The target was a DUF3052 domain-containing protein from Actinomycetes.

Target sequence: MTDTDARARKLQLKPGSTLWIWPVGTATEHLAVSGFEGTDIDEADVAIIFAANQAEVDEVLAEHGDALAKTRVVWIVYAKGNKTDMNRDTLWVQLAEHGFKAVSQVSYSTTLSALRVRLLKDSERAPA

The starting design was a helical minibinder of 64 residues: SIYNMSDDEAMEYLFDLGEKDPELYARIDELLDEYMEKNRNSYDDGDEAYKYVILQLKREGLIQ

Predicted complex (target, then binder):
Amino acid sequence: MTDTDARARKLQLKPGSTLWIWPVGTATEHLAVSGFEGTDIDEADVAIIFAANQAEVDEVLAEHGDALAKTRVVWIVYAKGNKTDMNRDTLWVQLAEHGFKAVSQVSYSTTLSALRVRLLKDSERAPA
Amino acid sequence: SIYNMSDDEAMEYLFDLGEKDPELYARIDELLDEYMEKNRNSYDDGDEAYKYVILQLKREGLIQ
């Protein structure tokens, strides 16, 4: 099994799964999950977001948040080690501002983490 | 044995369980969520959470 195959399994990509990758035009590096067909976000089994900074997380959730809320598996891939303006603590707050929640994480590579996110449940949004 | 599993093997095991059993999926999700909240300040990758969840499911009698 190659590192590419292992990464696909971590991201819950199975044979025949379709994926959506953001930003548009993210090309050869996402082929580390090769063997999976790209599709529109509305039809994707898995969405993978390669976010360079907080602004990009805001951008993708503002533009695609409604579709991402319905996608079964959504990953935000970000740099480890507090080397950008993002980390797990900042993402926790930022995601909540968009109505999303971080629910688990896996190592994407030696330098990148993949954070699984989903829409807040009604019980998590309801007034006390 | 769980101590012989890699983090990746534990992850795959749990995802396979959740596909077959929606109630287990929900409990796995809750346990991962709880782990994330308790450990969000950690600089580790969180890959060890999956073995923790397997142990918790066994303690709860939900898996063998």

The site centred on the target's strand from K101 to S107, with L115 alongside. Around it lay many basic target residues, including R9, K10, K14, K80, R88, R116 and R118. All structures and binding effects here were computed rather than measured, and may be mistaken.

## Mutant 1

Y25E+D45W was predicted to weaken binding greatly relative to the starting design, the first incumbent. Binder Y25 had hydrogen-bonded to target R116, while D45, in the loop before helix 3, had paired with target K80 and hydrogen-bonded to Q105, S107 and S113. The mutant had no reliable pose, and neither replacement could be blamed alone.

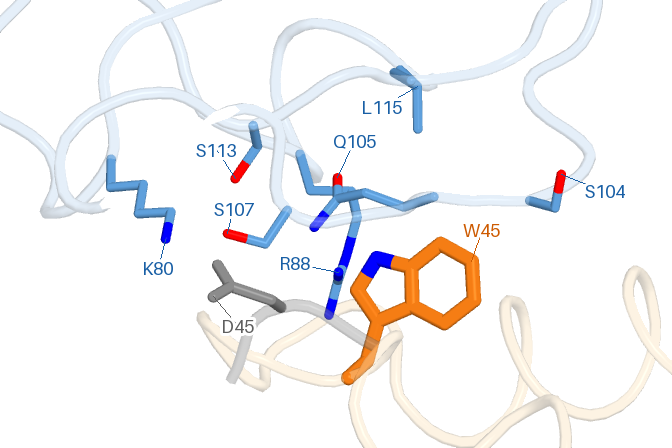
D45W overlaid on the incumbent's pose near target K80 and S107, with the old side chain gray, the new one orange and target residues blue. Dashes in these pictures mark polar contacts in a single prediction; a bond that most other predictions lack is treated as absent in the text.

## Mutant 2

With S42W+D45Q, predicted binding was much weaker. Loop residue S42 had made a backbone hydrogen bond to target R88. Glutamine at 45 lacked the charge to pair with target K80, a plausible cost, but the complex was too uncertain to inspect.

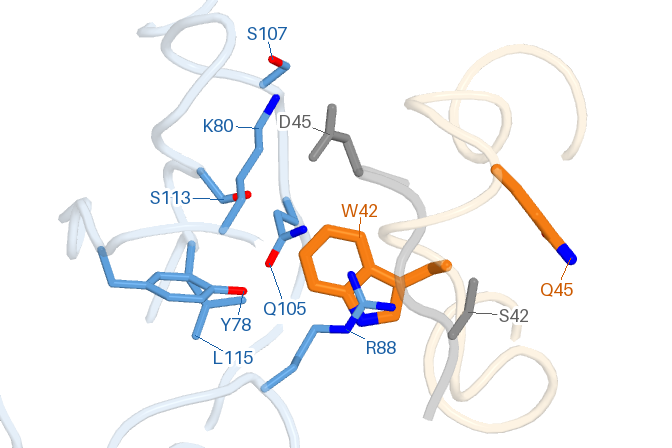
S42W+D45Q superimposed on the incumbent's pose, beside target K80, R88 and S107.

## Mutant 3

M11H+D45F was predicted to weaken binding sharply. M11 in helix 1 had rested against target K10 and V106, and no trustworthy placement emerged for the mutant. Loss of D45 was the common thread so far, though always with a second replacement.

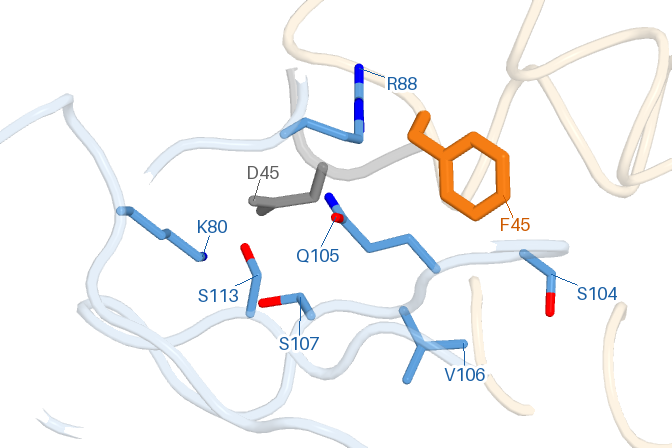
D45F placed on the incumbent's pose, near target K80, Q105 and S107.

## Mutant 4

Predicted binding was weaker for Y25G+D45A. The replacements removed the groups that had reached target R116 and K80, and the pose was again unresolved. Glycine may also have destabilised helix 2.

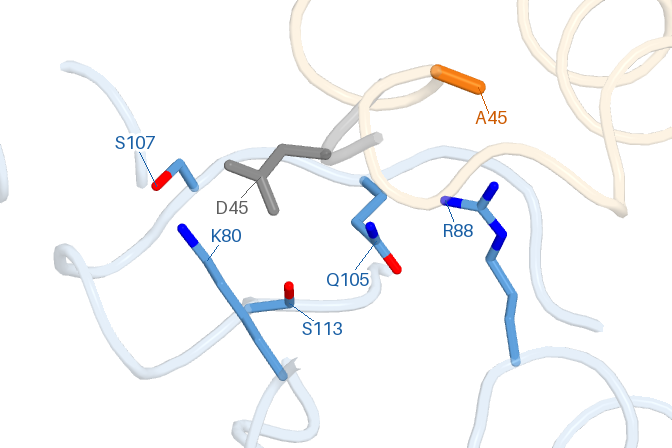
D45A overlaid on the incumbent's pose, with target K80, S107 and S113.

## Mutant 5

D29Q was predicted to weaken binding. This helix 2 residue traded a salt bridge with target R118 for a hydrogen bond to R116, and binder L32 lost touch with target S104. Near these arginines, an acid probably served better than a neutral amide.

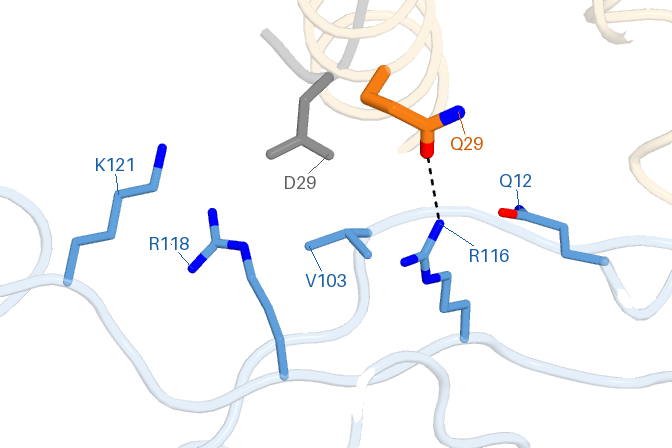
D29Q beside target Q12, R116 and R118.

## Mutant 6

S42A gave weaker predicted binding. Serine's bond to target R88 had involved backbone, which alanine also offered, and there was no dependable new pose. The contacts did not explain the loss.

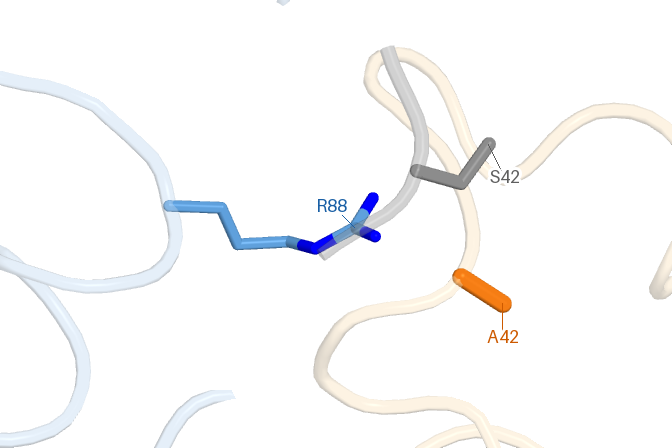
S42A next to target R88.

## Mutant 7

D33E+M36F was predicted to strengthen binding greatly and became the incumbent. In helix 2, F36 kept methionine's contacts with target R88, V103 and S104 and added A102 and L115. E33 retained the salt bridge to target R118, gave up the one to K101 and reached V103. The broad ring plausibly covered the strand surface better, although this pair could not apportion the credit.

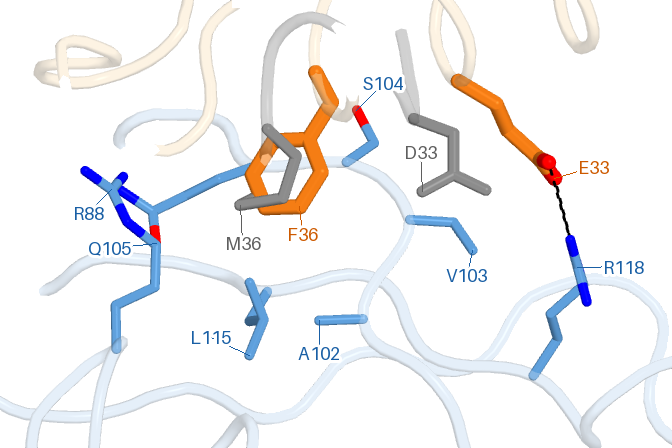
D33E+M36F against target A102, V103, L115 and R118.

## Mutant 8

N41H left predicted binding essentially unchanged and was not kept. Neither side chain at this loop position engaged the target consistently.

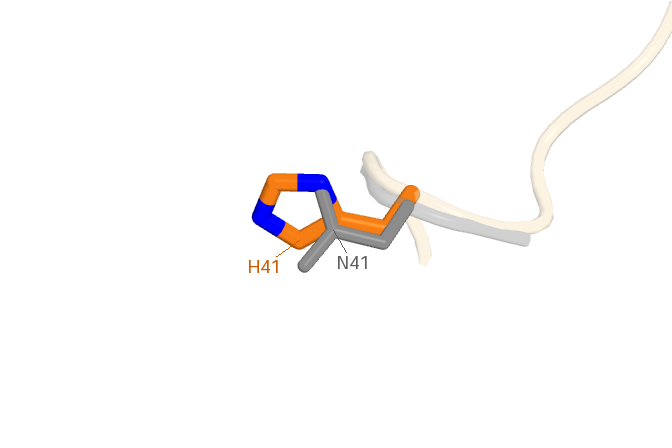
N41H, with no target residue near enough to draw.

## Mutant 9

Predicted binding was stronger with E19D+Y50F, and both replacements were carried forward. In helix 1, E19 had lain against target P15, whereas D19 formed a salt bridge with R9. In helix 3, Y50 had only grazed target K10 and V106, whereas F50, lacking the hydroxyl, settled against both. Either change could have supplied the gain.

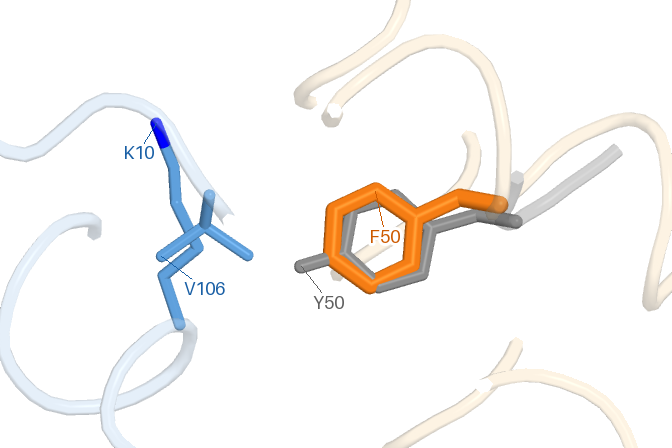
Y50F beside target K10 and V106.

## Mutant 10

S42K made no appreciable difference to predicted binding, so the incumbent stayed. S42 had no stable contact by now, and the backbone hydrogen bond from K42 to target R88 brought no evident benefit.

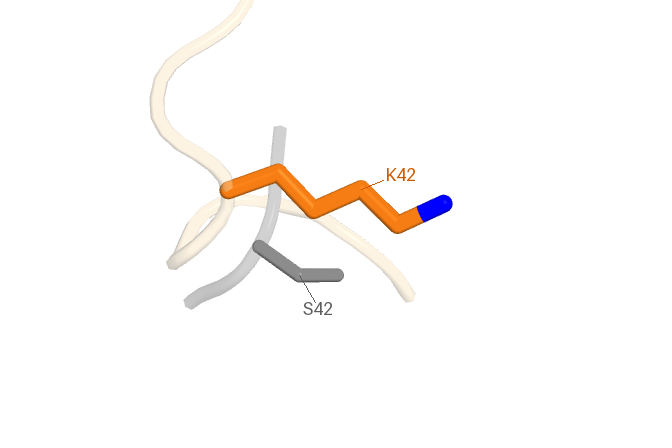
S42K, with no target residue within drawing range.

## Mutant 11

D8Q+R40M was predicted to weaken binding. D8 in helix 1 had formed a salt bridge with target K10, but Q8 merely brushed target M1 and A6. In the loop, M40 preserved arginine's packing against target W92 and added a backbone bond to R88. The lost charge pair was therefore the likelier cause.

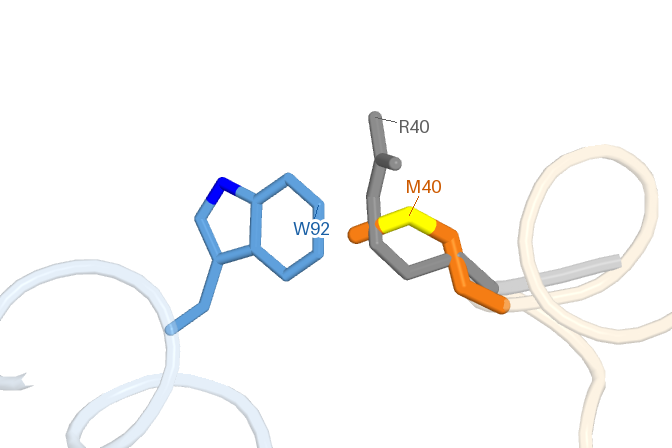
R40M alongside target W92.

## Mutant 12

For F15D+F36N, predicted binding was weaker. Position 15 in helix 1 exchanged its packing against target Q12 for salt bridges to R9 and K14. N36 hydrogen-bonded to the backbone of target A102 but lost the ring's contacts with R88, Q105 and L115. The new polar bonds apparently did not make up for the aromatic surface removed.

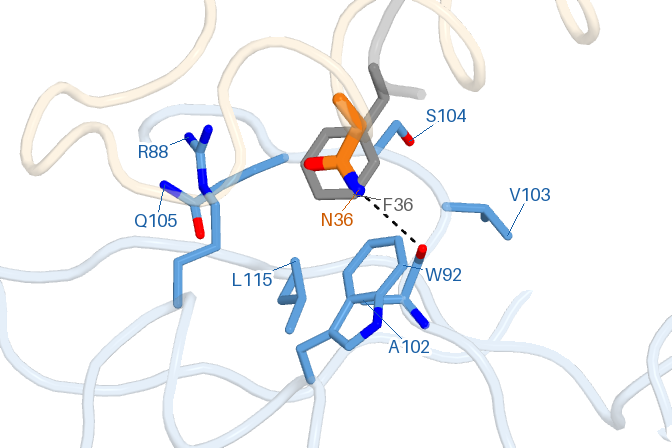
F36N near target A102, V103, S104 and L115.

## Mutant 13

Y25I+D47E made predicted binding far weaker. Y25 had hydrogen-bonded to target Q12 and leaned on K14, while I25 found no lasting partner. In helix 3, E47 kept aspartate's salt bridge to target K10 and its bond to the S107 backbone, but no longer packed against K10. Both the missing ring and the longer acid may have contributed.

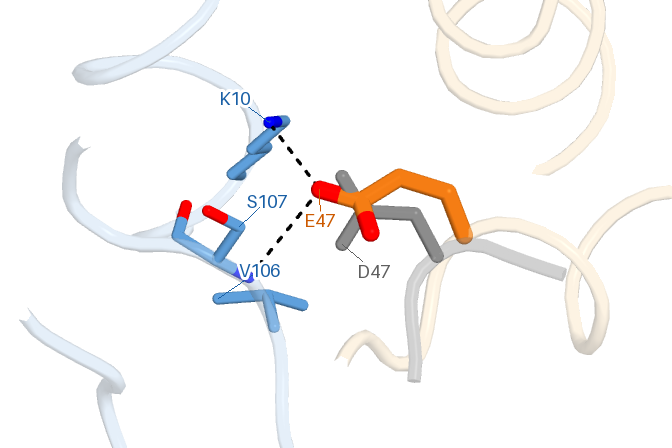
D47E with target K10, V106 and S107.

## Mutant 14

D29Q, now in the newer incumbent, was again predicted to weaken binding. The hydrogen bond to target Q12 survived, but the salt bridge to R116 became a plain hydrogen bond. The same result in two backgrounds argued that the charge mattered.

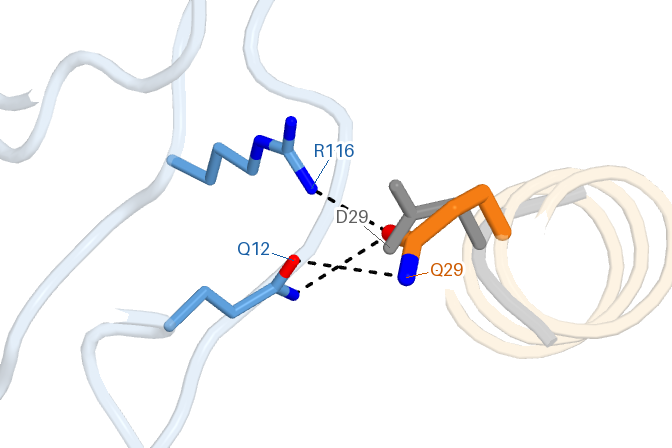
D29Q near target Q12 and R116.

## Mutant 15

E33M was predicted to strengthen binding and joined the incumbent. Glutamate had paired with target R118 but also sat near the like charge of E124. Methionine gave up the bridge, stayed against target V103 and added packing with R116. Less repulsion and more nonpolar contact probably outweighed the lost pair.

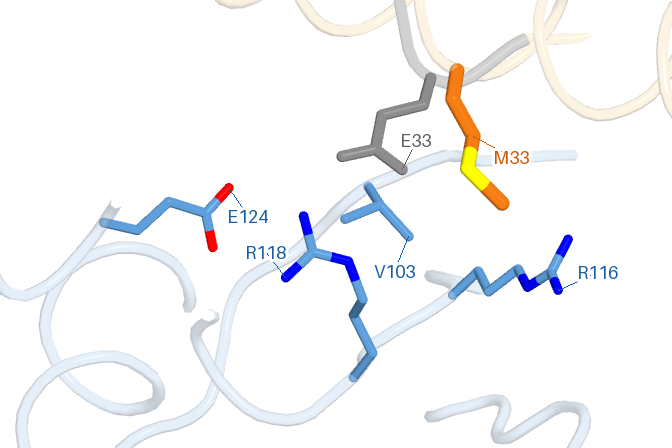
E33M among target V103, R116, R118 and E124.

## Mutant 16

Predicted binding was much weaker with M33D+F36A. D33 regained the salt bridge to target R118 but lost methionine's contact with R116. Of the patch that F36 had covered, A36 reached only target V103. The restored charge seemed a poor exchange for so much packing.

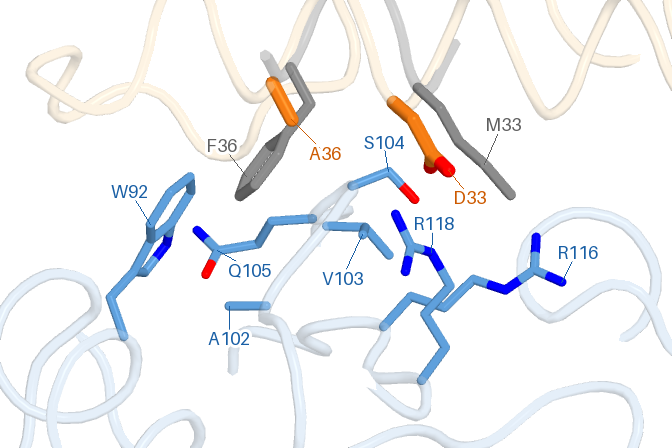
M33D+F36A near target V103, R116 and R118.

## Mutant 17

D45A alone was predicted to weaken binding severely. Alanine lost the salt bridge to target K80 and the contact with S107, and only skimmed Q105. Binder M33 and F36 also lost some packing, suggesting that D45 helped seat the wider interface. Its removal could thus have accounted for much of the damage in the first four mutants.

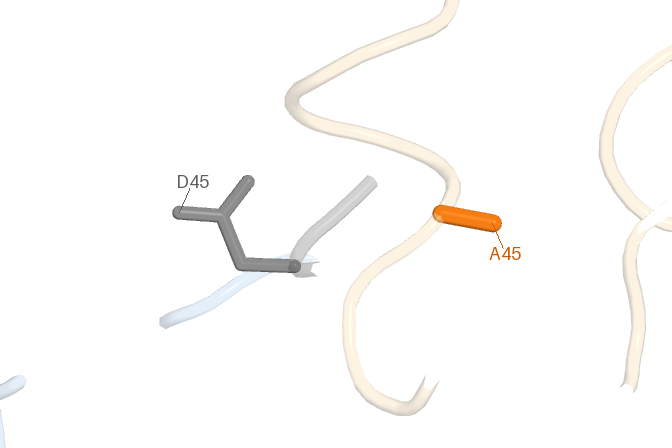
D45A, with the old binder laid onto the new pose and no target residue close enough to show.

## Mutant 18

With D8E+M11R, predicted binding was far weaker. E8 failed to keep aspartate's salt bridge to target K10 despite having the same charge. M11 had nestled against target A6 and K10, whereas R11 lost A6 and put a positive charge beside K10. The pair apparently swapped attraction for repulsion at that lysine.

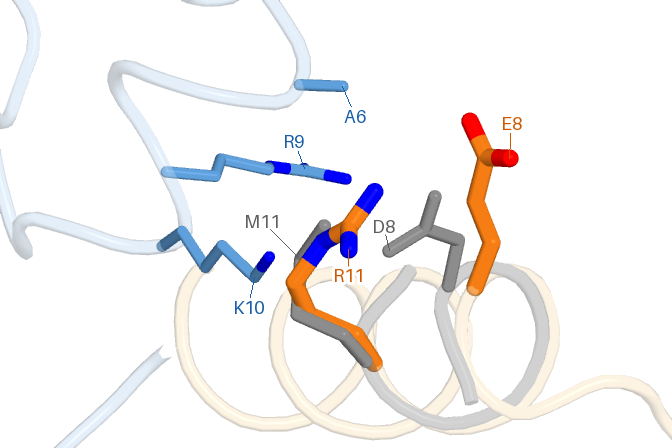
D8E+M11R beside target A6, R9 and K10.

## Mutant 19

F36A by itself was predicted to weaken binding greatly. Phenylalanine had spanned target A102 through Q105 and L115, while alanine touched only S104. With M33 retained, this isolated the large contribution of the ring.

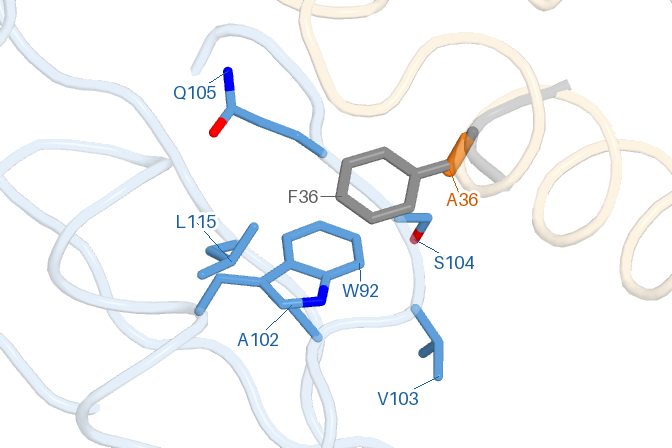
F36A with target A102, V103, S104, Q105 and L115.

## The final design

The best design was mutant 15, which carried E19D+D33M+M36F+Y50F relative to the start and was predicted to bind much more strongly.

Final sequence: SIYNMSDDEAMEYLFDLGDKDPELYARIDELLMEYFEKNRNSYDDGDEAFKYVILQLKREGLIQ

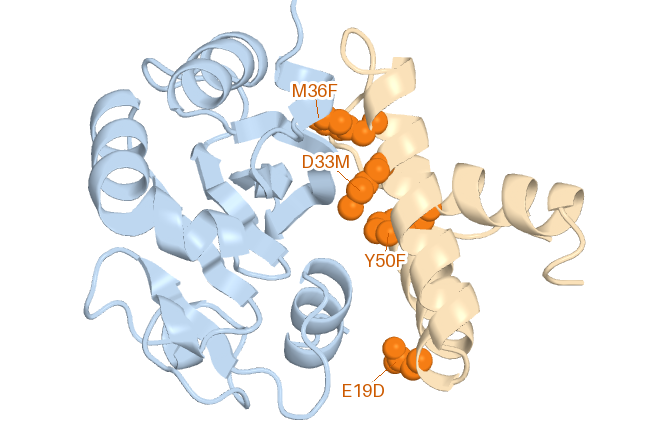
The final complex, with the target pale blue, the binder pale orange and the side chains that differ from the start as orange spheres.

## What this target wanted

The predictions favored a hydrophobic centre surrounded by well-placed acids. At the centre, binder position 36 needed a large nonpolar side chain, with phenylalanine the best tried, over target A102 to Q105 and L115. Position 33 did better with methionine than glutamate, even at the cost of a salt bridge. Around them, single replacements supported aspartate at 45, facing target K80, and at 29, facing target R116.

Evidence from paired replacements was less certain, but favored binder D8, M11, D47 and F50 around target K10, F15 and D19 near target R9, and Y25 against target Q12 and K14. The replacements tried at loop positions 41 and 42 offered no gain.

The predictions argued against shrinking F36, neutralising D29 or D45 and, more tentatively, placing a positive charge beside target K10. Even on this basic surface, extra salt bridges were no dependable substitute for close packing.